The target is the ATP-dependent Clp protease adapter protein ClpS, from Alphaproteobacteria.

Target sequence: MTDPTTPSPPDDGGEAGIAVKTKPRTQRPPLYKVLLLNDDFTPMEFVVHILERLFGMTHAQAIEIMLTVHRKGVAVVGVFSHEIAETKVAQVMELARRQQHPLQCTMEKE

Starting binder sequence: MRKKEERFLRAGLYSAYQDYWFLKRLLESSPGDARAKRMAEEMLEDFEIEEKRLEKAFVEFRREKKKEKKQ

The two are predicted to dock like this:
């Protein structure tokens, strides 16, 4: 004798010969890359401090990413949900403009 | 040349000079990552081609500021 306890996930019930509806696909929110772009006027030291302060990088990590921005023209500095990525971009832009730096920060879907 | 354009050129020279010395300090502090050290050395080699130009421009920039102060 087995008693049903809690409902299990619905499986194919196979009743009445009608095709069982397919389960809805799992939907995941998209993630966004936050990108820093190189320019000839923003000091390297400022970029390092931004990465440490706003993206929680260690000093060594921030230097490596800063050098990548310089060499390749762009680097991914984080991956976040849409709302958080927007906040990070706004924070970078605000700090850069407050210090009169033309540093550009953007985001794009991953 | 317009005054705004001249100011931007001077800011670019100042930033390049700051970056040159930042890279030199970085190499002296032993960054610990061999790849980052090699990347910084490559960048510094590029700056060495520009170093004499940067120093010359900076001396001229200081001379111009001194003349403006007297006026």
């Amino acid at each position: 004798m087995t008693d049903p306890t809690t409902p299990s996930p619905p499986d194919d019930g196979g009743e009445a010969g009608i095709a069982v509806k397919t389960k809805p696909r799992t939907q995941r929110p998209p993630l966004y890359k936050v990108l820093l772009l190189n320019d000839d006027f923003t000091p390297m030291e400022f970029v390092v401090h931004i990465l440490e302060r706003l993206f929680g990088m260690t000093h060594a990590q921030a230097i490596e990413i800063m050098l990548t921005v310089h060499r390749k023209g762009v680097a991914v500095v984080g991956v976040f949900s849409h709302e958080i990525a927007e906040t990070k971009v706004a924070q970078v832009m605000e700090l850069a403009r407050r210090q009169q730096h033309p540093l550009q920060c953007t985001m794009e879907k991953e | 040349m317009r005054k705004k354009e001249e100011r931007f050129l001077r800011a670019g020279l100042y930033s390049a000079y700051q970056d040159y010395w930042f890279l030199k300090r970085l190499l002296e502090s032993s960054p610990g990552d061999a790849r980052a050290k090699r990347m910084a050395e490559e960048m510094l080699e590029d700056f060495e081609i520009e170093e004499k130009r940067l120093e010359k421009a900076f001396v001229e920039f200081r001379r111009e500021k001194k003349k403006e102060k007297k006026q």

Nothing here is measured in a lab: every structure and every outcome is a computed prediction.

Suppose the binder carries Phe8 to Val, Ser15 to Gln, Asp19 to Glu and Leu23 to Arg. On the target, Phe8 grazes Phe41, Ser15 hydrogen-bonds to the Phe41 backbone, and Asp19 and Leu23 rest against Met44. Is this mutant a poorer binder?

Prediction: Yes, a far poorer one, with no reliable placement on the target. Longer polar side chains may crowd Phe41 and Met44, though no single mutation can be blamed.

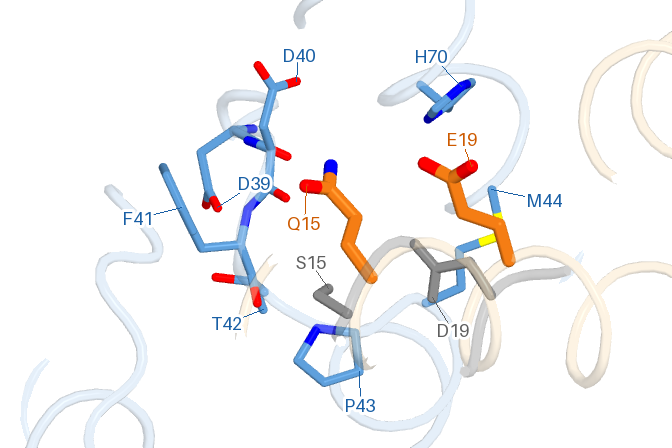
Ser15 to Gln and Asp19 to Glu, overlaid on the earlier pose near target Phe41 and Met44, with old side chains gray, new ones orange and target residues blue. Only one of the repeated predictions is pictured each time, with dashes for its possible hydrogen bonds; a bond that most other predictions lack is treated as absent in the text.

Would Ala11 to Gln, Asp19 to Phe, Leu26 to Tyr and Ala40 to Lys change binding? The alanines brush target Phe41 and Leu67, respectively, Asp19 hydrogen-bonds to the target's Met44 backbone, and Leu26 lies against its Ile63.

Prediction: Yes, binding is much weaker, and no convincing complex forms. Every replacement is bigger, so the helices may no longer fit.

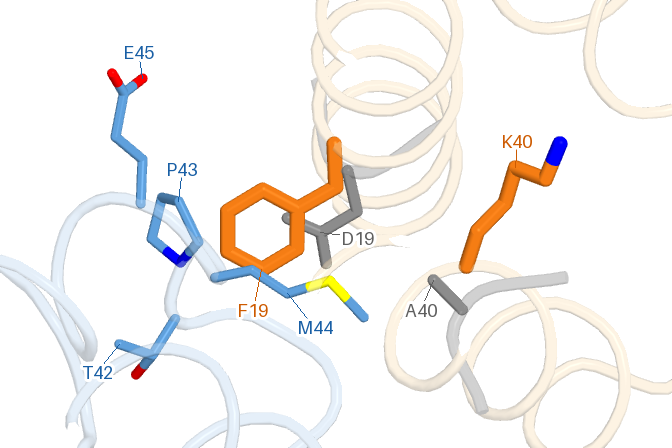
Asp19 to Phe and Ala40 to Lys, overlaid on the earlier pose near target Pro43 and Met44.

Could Gly12 to Lys, Asp46 to Glu and Glu50 to Lys boost binding? Gly12 only skims target Asp40 and Phe41, and the other two make no lasting contact.

Prediction: Yes, they likely do, and this becomes the best design so far. Both lysines form salt bridges with target Asp40, Lys12 also leans on Phe41, and Glu46 pairs with target Arg71. Matching charges probably explain the shared gain.

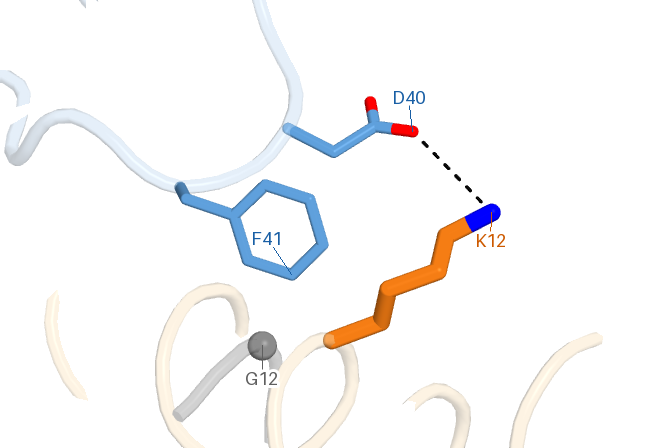
Gly12 to Lys beside target Asp40 and Phe41.

Binder Met43 sits against target Met44, Leu67, His70 and Arg71. After Met43 to Asp, how well does the binder bind?

Prediction: Probably better than before, so the mutation stays. Asp43 gives up Met44 and His70 but forms a salt bridge with Arg71, and the backbone of binder Met39 now hydrogen-bonds to that arginine too. Pairing with its positive charge seems worth more than the lost packing.

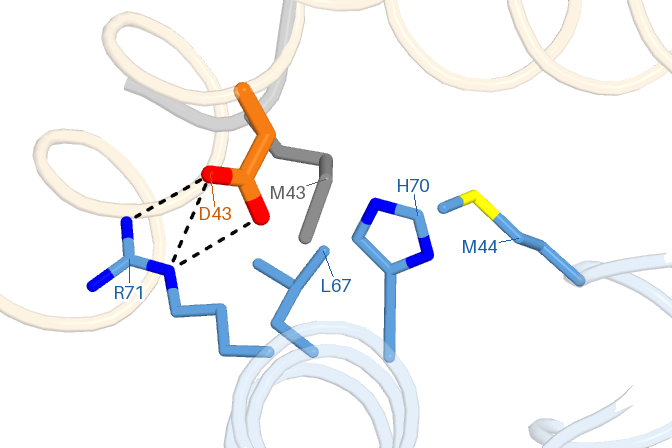
Met43 to Asp among target Met44, Leu67, His70 and Arg71.

Does a mutant with Gln18 to Asn, Leu26 to Asn, Glu42 to Arg and Phe47 to His lose affinity? On the target, Gln18 grazes Pro43, Leu26 covers Ile63, Glu42 pairs with Arg71, and Phe47 touches Met44 and His70.

Prediction: Yes, a great deal, and its position becomes uncertain. Arg42 would put a positive charge beside Arg71, while Asn26 and His47 make oily contacts more polar. Any of these could hurt.

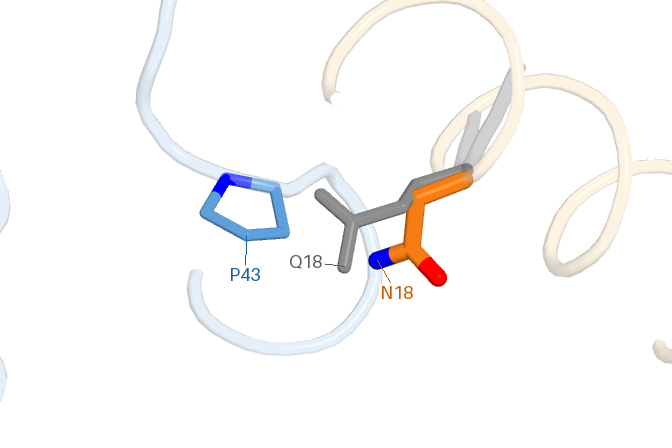
Gln18 to Asn, overlaid on the earlier pose near target Pro43.

Which way does binding move with Phe8 to His, Ser15 to Arg, Leu26 to Asp and Asp33 to Glu? On the target, Phe8 meets Phe41, Ser15 now hydrogen-bonds to the Asp40 backbone, Leu26 meets Ile63, and Asp33 touches Ala60 near the like-charged Glu64.

Prediction: Sharply downward, with no dependable pose. Arginine may be too large for position 15, and aspartate is a poor chemical match for Ile63.

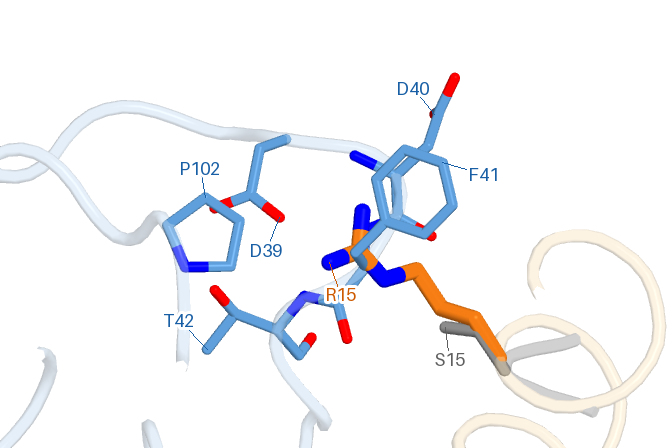
Ser15 to Arg, overlaid on the earlier pose near target Asp40, Phe41 and Thr42.

Suppose binder Asp19, which touches target Met44 and hydrogen-bonds to its backbone, becomes Arg. Is the result a poorer binder?

Prediction: No, it is about as good as before, and Asp19 stays. Arg19 loses that hydrogen bond but reaches the backbones of target Asp39 and Thr42 and forms a salt bridge with Asp39. The exchange appears to be even.

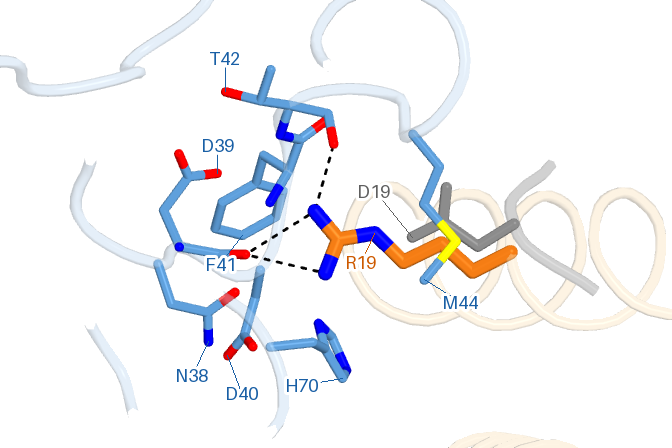
Asp19 to Arg near target Asp39, Thr42 and Met44.

Binder Ser15 hydrogen-bonds to the target's Asp40 backbone. Would Ser15 to Thr make any difference?

Prediction: Yes, binding is stronger, giving a new best design so far. Thr15 hydrogen-bonds to the target's Phe41 backbone and nestles against Asp40 and Phe41. Threonine keeps the hydroxyl and adds a methyl group, which probably fills a small gap.

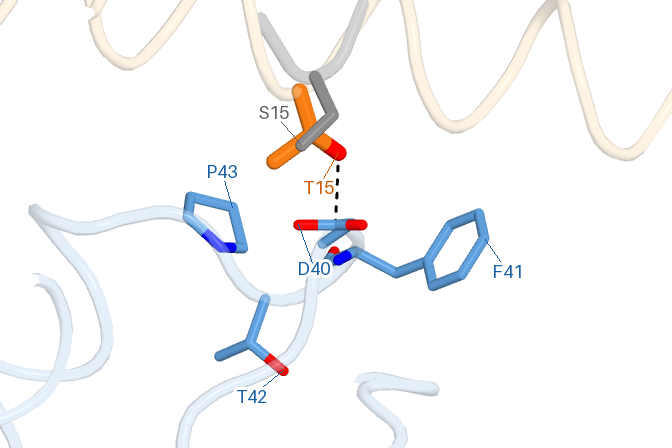
Ser15 to Thr against target Asp40 and Phe41.

Could Phe8 to His, Ala11 to Val and Leu26 to Met strengthen binding? Phe8 and Ala11 both contact target Phe41, and Leu26 contacts target Ile63.

Prediction: No, binding likely stays level, and none is kept. His8 only brushes Phe41, while Val11 and Met26 preserve the old contacts, presumably because they remain nonpolar and modest in size.

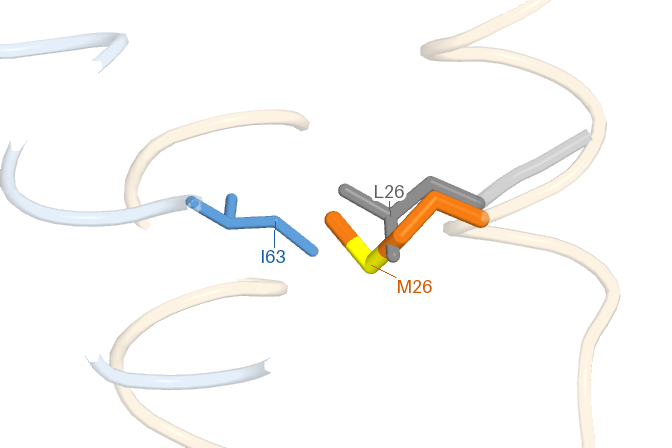
Leu26 to Met beside target Ile63.

How well does the binder do after Phe8 to Met, Ala36 to Ile, Met39 to Glu and Ile49 to Arg? On the target, Phe8 touches Phe41, Ala36 touches Ile63, and Met39 spans Glu64, Leu67 and Arg71. Ile49 has no steady partner.

Prediction: Probably less well than the best design so far. Met8 still meets Phe41 and Ile36 makes only glancing contacts. Glu39 touches Arg71 alone, without the backbone hydrogen bond, so losing methionine's broad coverage is a plausible cause.

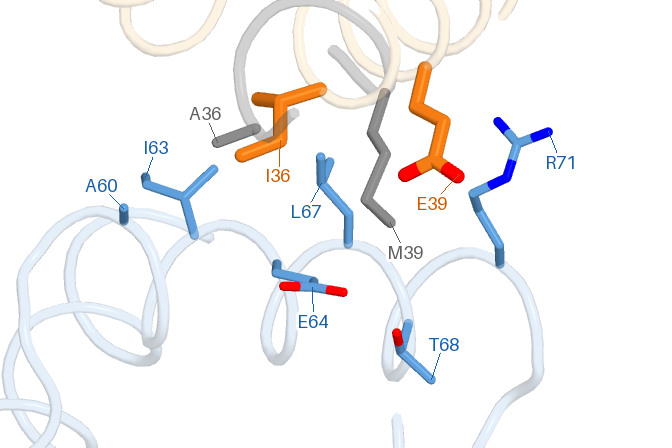
Met39 to Glu and Ala36 to Ile near target Ile63, Glu64, Leu67 and Arg71.

Do Phe8 to Ile, Arg25 to Leu, Met39 to Phe and Asp43 to Glu cost affinity? Phe8 and Met39 sit as just described, while Arg25 and Asp43 form salt bridges with target Glu45 and Arg71, respectively.

Prediction: Yes, much of it is lost. Ile8 keeps target Phe41, and Glu43 keeps Arg71 and hydrogen-bonds to His70. But Leu25 abandons Glu45, Phe39 holds only Leu67, and binder residues 33, 35 and 36 lose packing, suggesting that this end of the interface loosens.

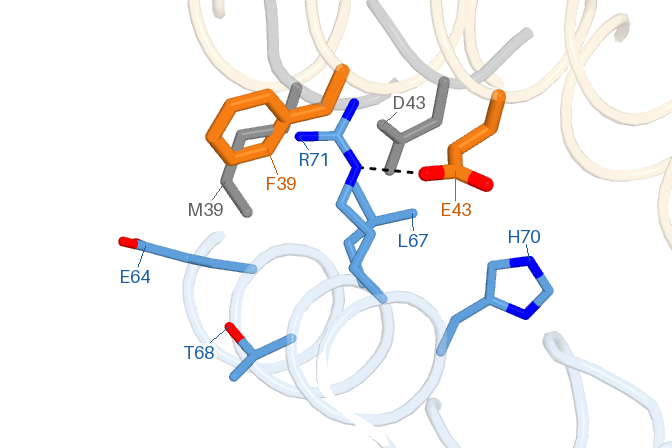
Met39 to Phe and Asp43 to Glu near target Leu67, His70 and Arg71.

Which way does binding move with Ser29 to Asp, Asp33 to Pro, Ala36 to Ile and Phe58 to Leu? Asp33 touches target Ala60 and Ala36 touches target Ile63, while the others have no regular contact.

Prediction: Upward, and all four are carried forward. Ile36 settles against target Glu64, binder Phe22 gains Ile63, and Pro33 makes no stable contact. Proline may stiffen the loop and removes an acid from near Glu64, but the contacts do not clearly explain the gain.

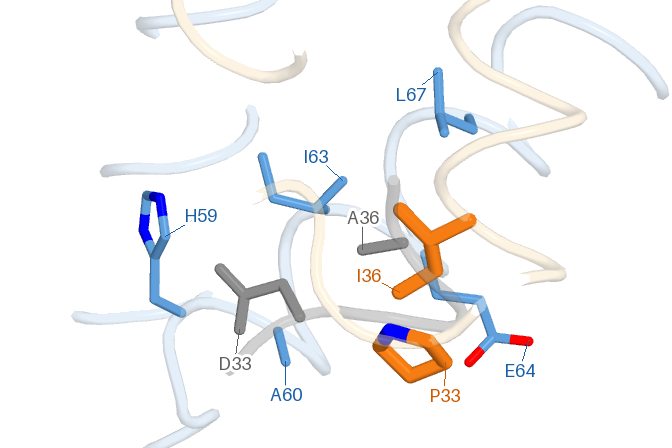
Ala36 to Ile and Asp33 to Pro near target Ala60, Ile63 and Glu64.

Binder Phe8 now just grazes target Phe41. Does Phe8 to Ile make a poorer binder?

Prediction: No, it is about as good, and Phe8 remains. Ile8 sits more firmly against Phe41, but this contact seems to count for little.

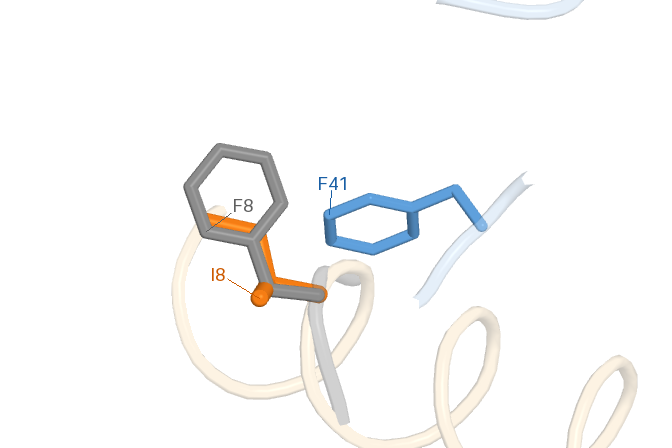
Phe8 to Ile beside target Phe41.

Would Phe8 to Tyr, Leu23 to Arg, Leu26 to Phe and Lys50 to Arg alter binding? In order, the old residues graze target Phe41, rest on Met44, cover Ile63 and pair with Asp40.

Prediction: Yes, it becomes far weaker. Arg23 still touches Met44 and Phe26 adds target His59, but Arg50 loses the salt bridge and binder Phe47 slips off Met44 and His70. The bulkier side chains may push the helices out of place.

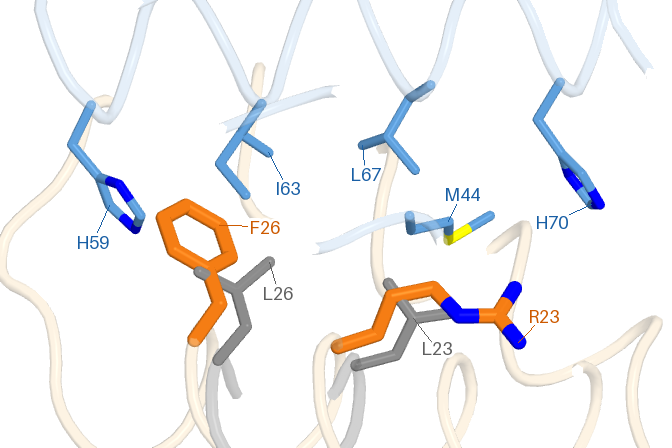
Leu23 to Arg and Leu26 to Phe near target Met44, His59 and Ile63.

Could Leu23 to Val, at the binder's contact with target Met44, improve binding?

Prediction: No, it likely reduces it. Valine is nonpolar too, but it hardly reaches Met44, so leucine's extra length appears to matter.

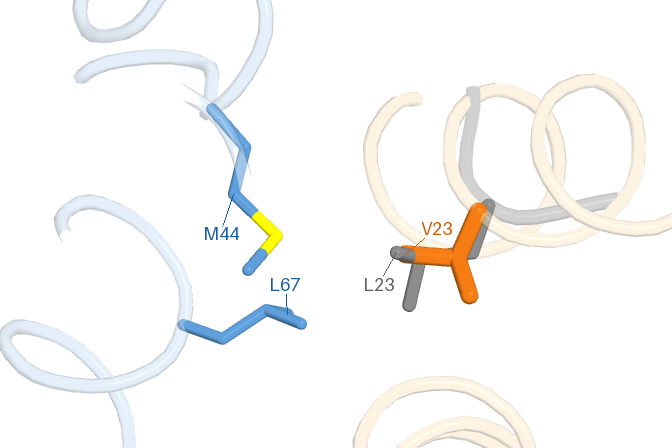
Leu23 to Val near target Met44 and Leu67.

How does the binder fare after Phe8 to Tyr, Phe22 to Met and Glu46 to Asp? On the target, Phe8 skims Phe41, Phe22 lies across Met44, Glu45, Val48, Ile63 and Met66, and Glu46 now hydrogen-bonds to His70.

Prediction: Probably about as well as before, and none is adopted. Tyr8 still skims Phe41, Met22 retains only Met66, and Asp46 lets go of His70. The contacts do not explain why so little changes.

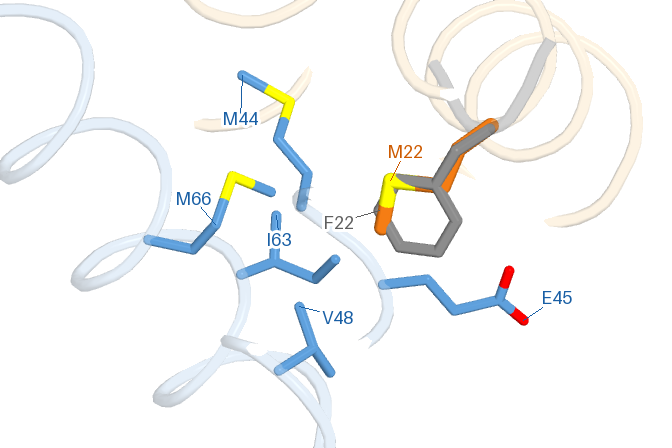
Phe22 to Met among target Met44, Val48, Ile63 and Met66.

Binder Phe47 rests against target Met44 and His70. Does Phe47 to Tyr lose affinity?

Prediction: No, affinity is preserved, and Phe47 stays. Tyr47 makes the same contacts, so the ring probably does the work and the hydroxyl adds little.

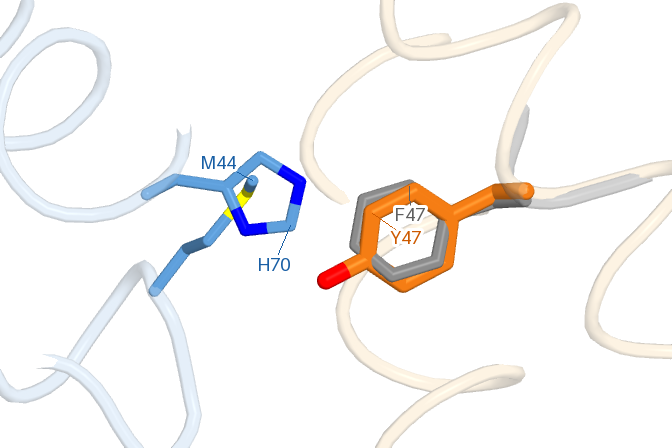
Phe47 to Tyr beside target Met44 and His70.

The best design overall combines Lys12, Thr15, Asp29, Pro33, Ile36, Asp43, Glu46, Lys50 and Leu58. It has a confidently modelled interface and is predicted to bind far better than the start.

Final binder sequence: MRKKEERFLRAKLYTAYQDYWFLKRLLEDSPGPARIKRMAEEDLEEFEIKEKRLEKALVEFRREKKKEKKQ

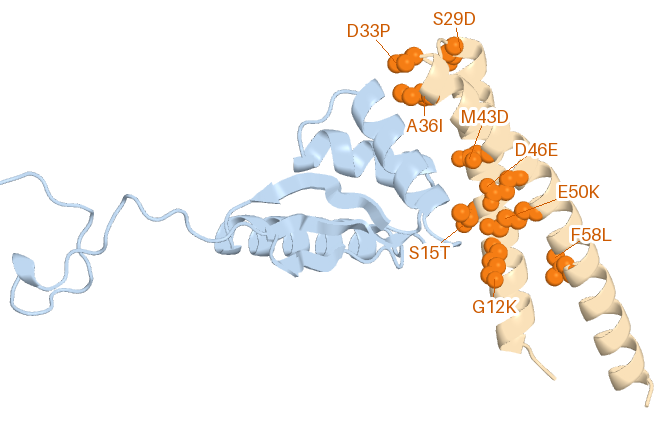
The whole final complex, with the target pale blue, the binder pale orange and side chains that differ from the start as orange spheres.

For ClpS, the predictions favor a nonpolar core bordered by matched charges. Target Met44 and Ile63 suit leucines at binder positions 23 and 26 and a ring at 47, while Met39 covers target Leu67. Target Arg71 wants acidic partners at 42 and especially 43. Lysines at 12 and 50 complement target Asp40, and Arg25 and Arg35 answer its Glu45 and Glu64. Beside target Phe41, position 15 does best with threonine, which both packs and hydrogen-bonds. Position 8 is forgiving, and 19 accepts Asp or Arg.

The predictions argue against shortening Leu23 to valine. Less certainly, since these changes come only in groups, they also discourage long side chains at 15, arginine at 23 or 42, polar or aromatic residues at 26, and replacing Met39.